Engineer: The target is a bacterial RloB domain-containing protein.

Target sequence: MLRRRPAYKNPKRLFVISTEGEKTEPIYFEEFHPGRDGGYRIHILRTLNGKSCPREVLERLIQYEKKARLGSNTEYWAVIDRDAWSAAELDDVSREIAKHENYHLALSNPCFELWLWLHLRHNRPFNGRQDCQRSLIREWPDFVKGDYDASKLMPMVQQACERAKELDVAPDAKWPEEQATWVYRLIERLR

Starting binder: MSRTKYLFSEEVELNGYLYVAEFFKDEDDDDDYEVLVYMANEGVNDEDFDKIVEIALEKRRRR

Structure prediction before any mutation:
Amino acid sequence: MLRRRPAYKNPKRLFVISTEGEKTEPIYFEEFHPGRDGGYRIHILRTLNGKSCPREVLERLIQYEKKARLGSNTEYWAVIDRDAWSAAELDDVSREIAKHENYHLALSNPCFELWLWLHLRHNRPFNGRQDCQRSLIREWPDFVKGDYDASKLMPMVQQACERAKELDVAPDAKWPEEQATWVYRLIERLR
Amino acid sequence: MSRTKYLFSEEVELNGYLYVAEFFKDEDDDDDYEVLVYMANEGVNDEDFDKIVEIALEKRRRR
């Protein structure tokens, strides 16, 4: 039986992250948990048993905020892929997020694997999700969707952020209609 | 240089509120861990804290 040291903490900088997929995105973000004395905390609200639509990703944040009742320094991040959803659904979710000062969208067009790719290589145009995923596997043969070692990417996070920022050419858009990933907006705040 | 390293966290519901219990390991002492519980308001009494930690550990074992 492990020994316990009780501690109570109202975190000064908490990031609540709701993901579209059950495994691929959480595997990446789990690498960002700081040690006890770190300057921020993260909590990942993962999808159970498959995949969430954009509304479900957002609703998970809203329901968590209601039940957890955390302080005003908490940020809520919806991590969503473009690929499978209509523009109308994404518009609706983006508008709802914009109503809250502490809610944010991290959309990847076509998919989260673009963010992973940018750790390894410069951007290049992909023909949809499958092209992006196959290209990632070619550059990273050990990559298995839903079961990869995200620690291998951590030395390259800064360059991934730089590459993603170059693609973020319309910062006032509701979501990136061209190939881009806004995940770097979240990552740059984890300091 | 003993630093506590993140091990895992579990979400726990107790009395209608959601908490997160984060567990950390002291790398110099294999028998010790620390737990932070994020709370909705000011502190959780010792009984509720213990329940939250117990539930979190049980959820971890079932995974």

All structures and binding effects here are computed predictions, untested by experiment.

What happens with E22S and D31E in the binder?

Analyst: Together they are expected to hurt. Serine loses E22's salt bridge to target R41, while loop residue E31 gains a backbone hydrogen bond with target R3. The loss may outweigh the gain, though neither change is isolated. The start remains the running best.

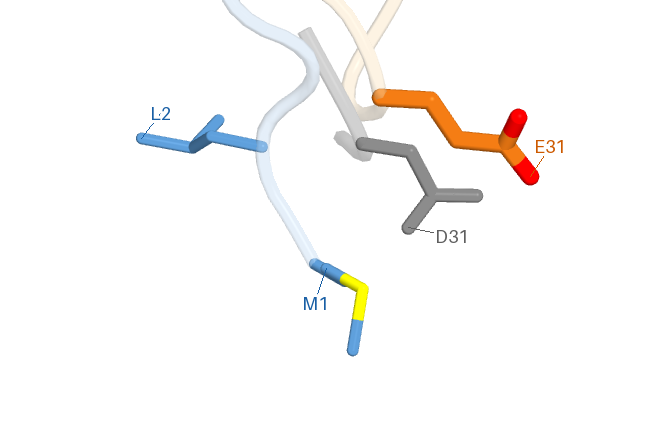
D31E near target M1 and L2, with the old side chain gray, the new orange and target residues blue. Dashes in these pictures mark polar contacts in a single prediction; the discussion ignores those that don't recur across predictions.

Engineer: What about E22L alone?

Analyst: The modelled interaction gets weaker. Leucine, on the second strand, only grazes target R41, and binder F24 also loses contact with that arginine. A hydrophobic side chain alone apparently cannot replace the salt bridge.

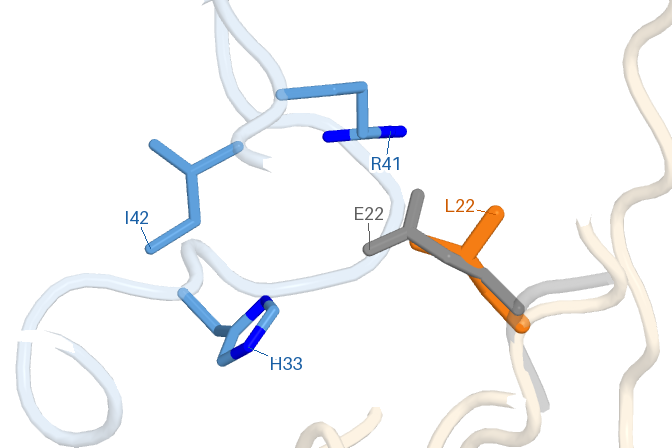
E22L with target H33, R41 and I42.

Engineer: And F24Y, on the same strand?

Analyst: It is predicted to be severely damaging. Phenylalanine rests against target G35, R36 and R41, but tyrosine keeps only G35. The added hydroxyl may be hard to accommodate there.

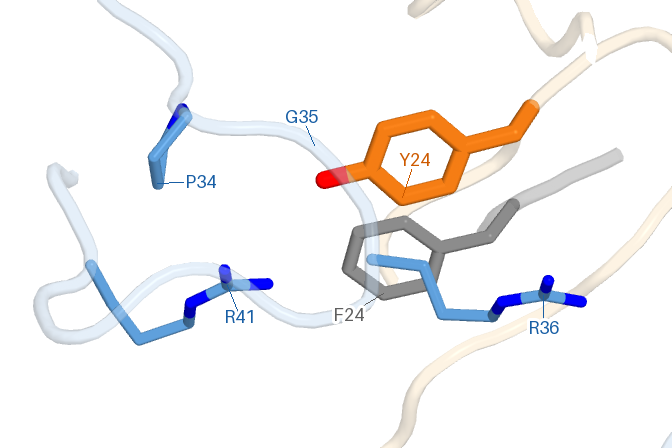
F24Y with target P34, G35, R36 and R41.

Engineer: How does L57A fare?

Analyst: It is predicted to be tolerated, without benefit, so L57 stays. Neither residue at this helix position steadily touches the target. Binder F49 and D50 pick up contacts with target R4, to no net effect.

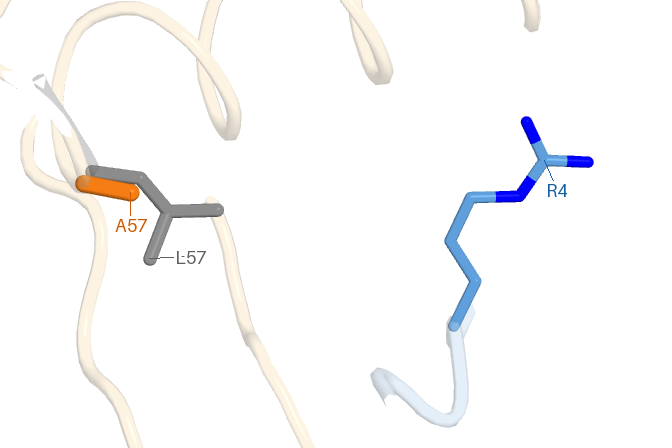
L57A with target R4.

Engineer: What does L18M do?

Analyst: The modelled interaction is about as strong as before. Like leucine, methionine on the second strand lies against target Y64, K67 and A68 and keeps the backbone hydrogen bond with K67. Either hydrophobic residue seems to serve, and L18 stays.

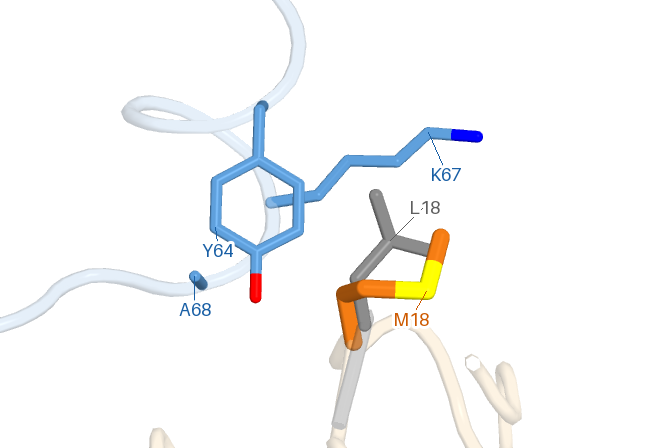
L18M with target Y64, K67 and A68.

Engineer: What about Y33Q?

Analyst: This variant is more likely to bind, by the model, and becomes the running best. The loop tyrosine leans on target L2, whereas glutamine just brushes target M1, and the binder shifts. Binder V35 now meets target L2, and binder N41 and E42 hydrogen-bond to the backbone of target A68 and R69, although binder E11 and E34 lose contacts. The benefit probably comes from this repositioning.

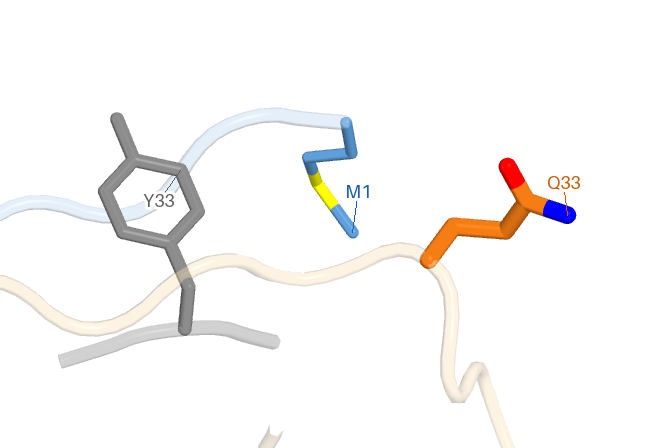
Y33Q near target M1, with the old binder overlaid on the new pose.

Engineer: And F24Y, with Q33 in place?

Analyst: It is again expected to hurt badly. Phenylalanine holds target G35, R36 and R41, whereas the tyrosine variant cannot be placed reliably at all. Both backgrounds suggest that this site disfavors the hydroxyl.

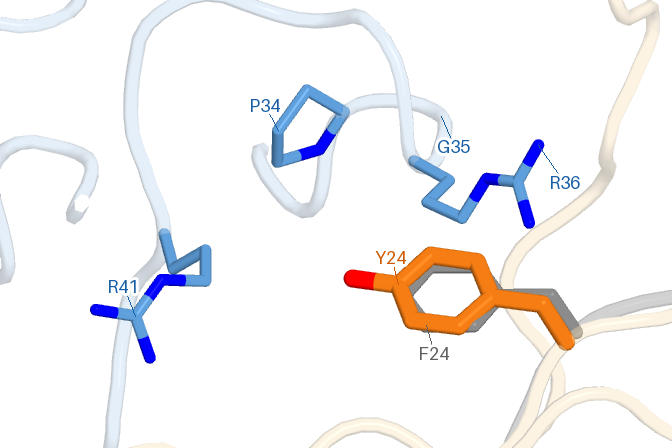
F24Y with target P34, G35, R36 and R41.

Engineer: What follows from L36D?

Analyst: Binding is about equally likely, by the model. In the running best, this third-strand leucine touches target R5 and R36, while aspartate forms salt bridges with target R3 and R36. The cost of stripping water from those charges may cancel their attraction. L36 stays.

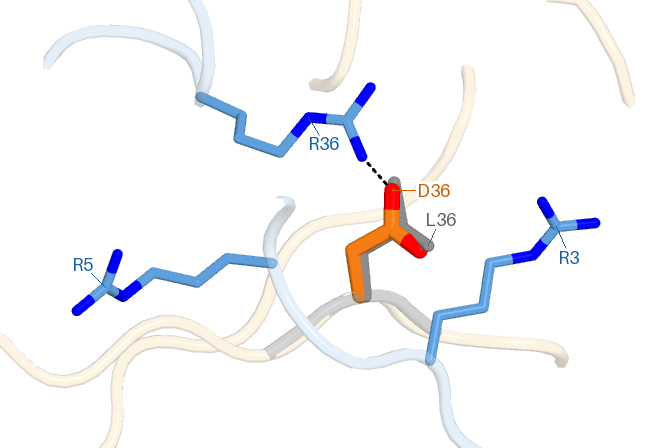
L36D with target R3, R5 and R36.

Engineer: How about E22Y with D46E?

Analyst: The pair is predicted to be advantageous and joins Y33Q in the running best. Y22 gives up the salt bridge but lies against target R41 and I42 and hydrogen-bonds to the I42 backbone. Binder E11 also regains its hydrogen bond to target H43. Helix position 46 has no lasting contact either way. Unlike serine or leucine, tyrosine keeps R41 engaged, which may matter, but this variant cannot separate the two changes.

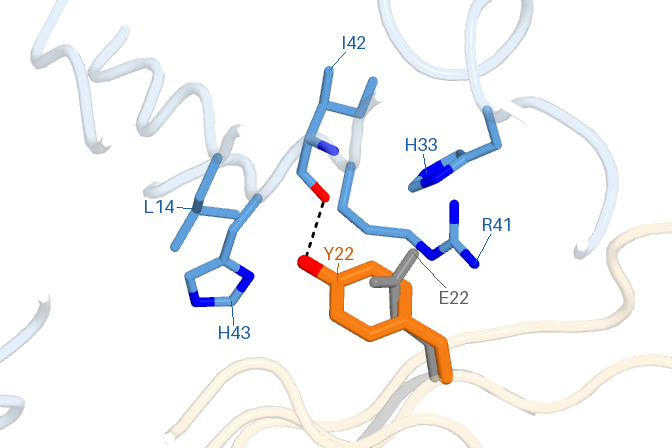
E22Y with target L14, H33, R41, I42 and H43.

Engineer: What do A40P and E46D do?

Analyst: They leave the modelled interaction essentially unchanged and are not kept. In the loop, proline settles against target L14, which alanine only skims. Binder E42 gains contacts with target R69 and L70, but binder L18 and N41 lose theirs with target A68, perhaps an even trade. Position 46 still has no steady partner.

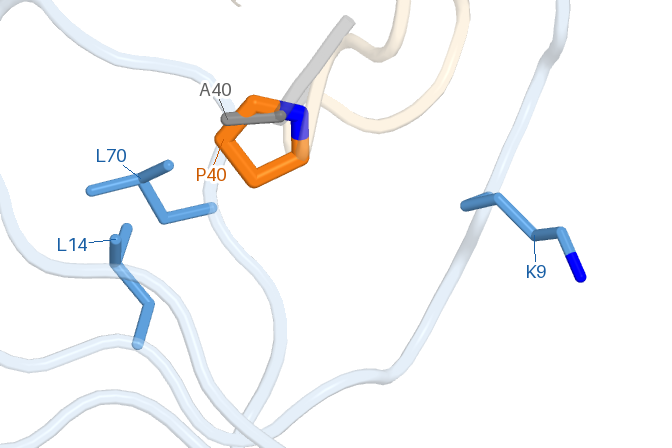
A40P with target K9, L14 and L70.

Engineer: And E13T with A40I?

Analyst: That variant is less likely to bind, by the model. Isoleucine reaches target P11 and L14, but threonine on the first strand loses E13's salt bridge to target K67. Binder L18's backbone hydrogen bond with K67 goes too. A looser hold on that lysine is a plausible cause, though either change could contribute.

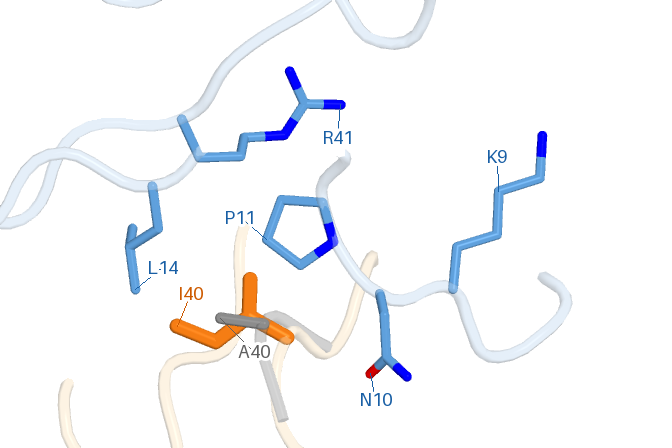
A40I with target K9, N10, P11, L14 and R41.

Engineer: What about N41F and F49D?

Analyst: The combination is predicted to be damaging. Loop position 41 trades a hydrogen bond to the target's A68 backbone for contact with target L70. Helix position 49 trades contact with target R5 for a salt bridge to target K9. Binder Y22 and L36 also lose contacts, and the replacements apparently do not compensate.

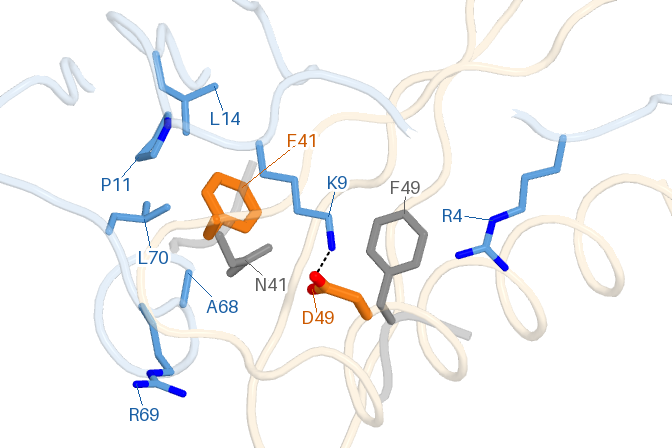
N41F and F49D with target R4, K9, P11, L14, A68, R69 and L70.

Engineer: How does V44W fare?

Analyst: It weakens the modelled interaction. The loop valine has no stable contact in the running best, and tryptophan reaches target K9. However, binder Y22 no longer lies against target I42, nor binder F24 against target R41. The extra bulk may disturb the fit elsewhere.

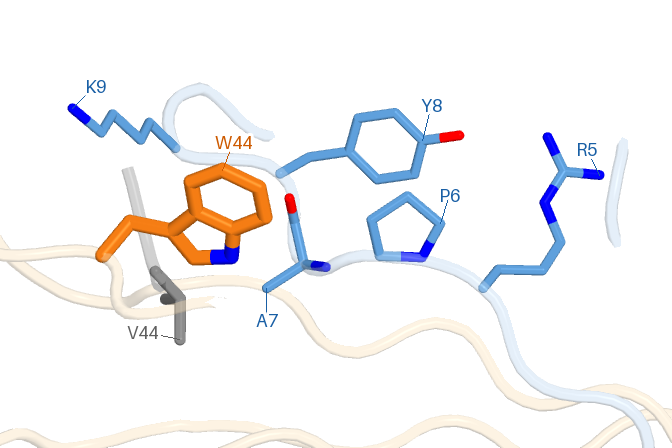
V44W with target R5, P6, A7, Y8 and K9.

Engineer: What happens with E13R and N45W?

Analyst: These are expected to hurt. Arginine replaces the salt bridge to target K67 with a nearby like charge, while loop position 45 makes no steady contact before or after. Binder Y22 and F24 again lose contacts. Repulsion would fit, since the E13T variant also suggests a preference for an acid here, but neither variant isolates position 13.

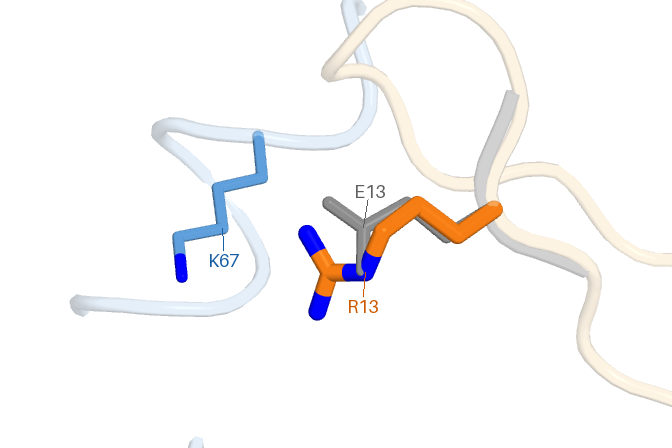
E13R with target K67.

Engineer: And Y6K?

Analyst: Binding becomes far less likely, by the model. The first-strand tyrosine both rests against target H33 and hydrogen-bonds to it. With lysine, no reliable arrangement emerges. A flexible cation is presumably a poor substitute for that ring and its hydrogen bond.

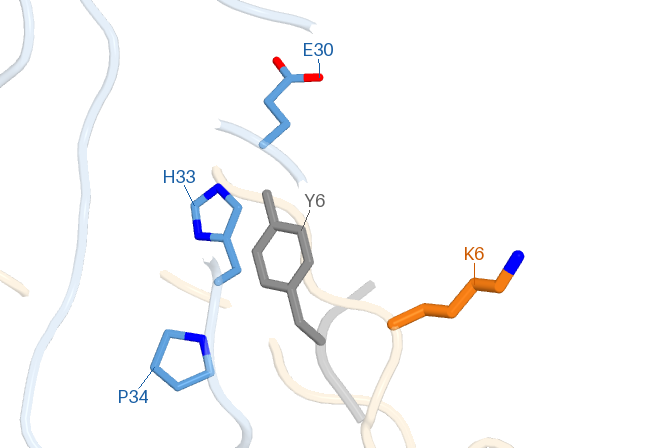
Y6K with target E30, H33 and P34.

Engineer: What about Y6I with V20F?

Analyst: The modelled interaction gets much weaker. In the running best, Y6 holds target H33, and V20 on the second strand touches target H43. The variant's placement is too uncertain to assign contacts. Losing the tyrosine could explain it, as with Y6K, but phenylalanine might also crowd H43.

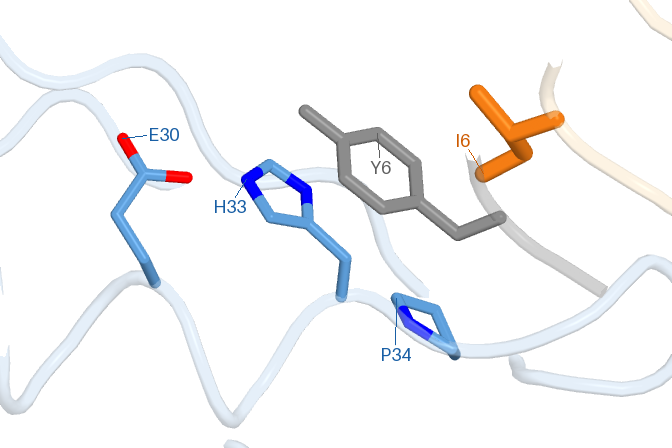
Y6I with target E30, H33 and P34.

Engineer: Which design comes out best overall?

Analyst: The one carrying Y33Q, E22Y and D46E, which is far more likely to bind than the start, by the model.

Final binder: MSRTKYLFSEEVELNGYLYVAYFFKDEDDDDDQEVLVYMANEGVNEEDFDKIVEIALEKRRRR

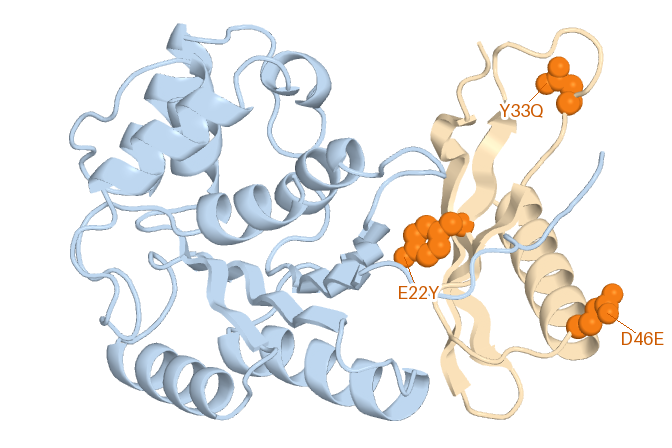
The final complex, with the target pale blue, the binder pale orange and side chains that differ from the start as orange spheres.

Engineer: What does this target want from a binder?

Analyst: The predictions favor a sheet face built around aromatic residues: tyrosine at binder position 6 against target H33, and phenylalanine at 24 against target G35, R36 and R41. Variants that replace either fare worst. Position 22 appears to need a side chain that engages target R41, and the best design's tyrosine also bonds to the target's I42 backbone.

Alongside these, binder E11 and V20 meet target H43. The predictions favor leucine or methionine at 18 against target Y64, K67 and A68, and probably an acid at 13 opposite K67. In the loops, glutamine is preferred to tyrosine at 33, and binder N41 bonds to the target's A68 backbone. Binder positions 36 and 57 tolerate the substitutions tried.

The predictions argue against tyrosine at 24, lysine at 6, leucine at 22, tryptophan at 44 and, less certainly, a positive charge at 13. They favor preserving the sheet's contacts over adding salt bridges or bulky groups around its edges.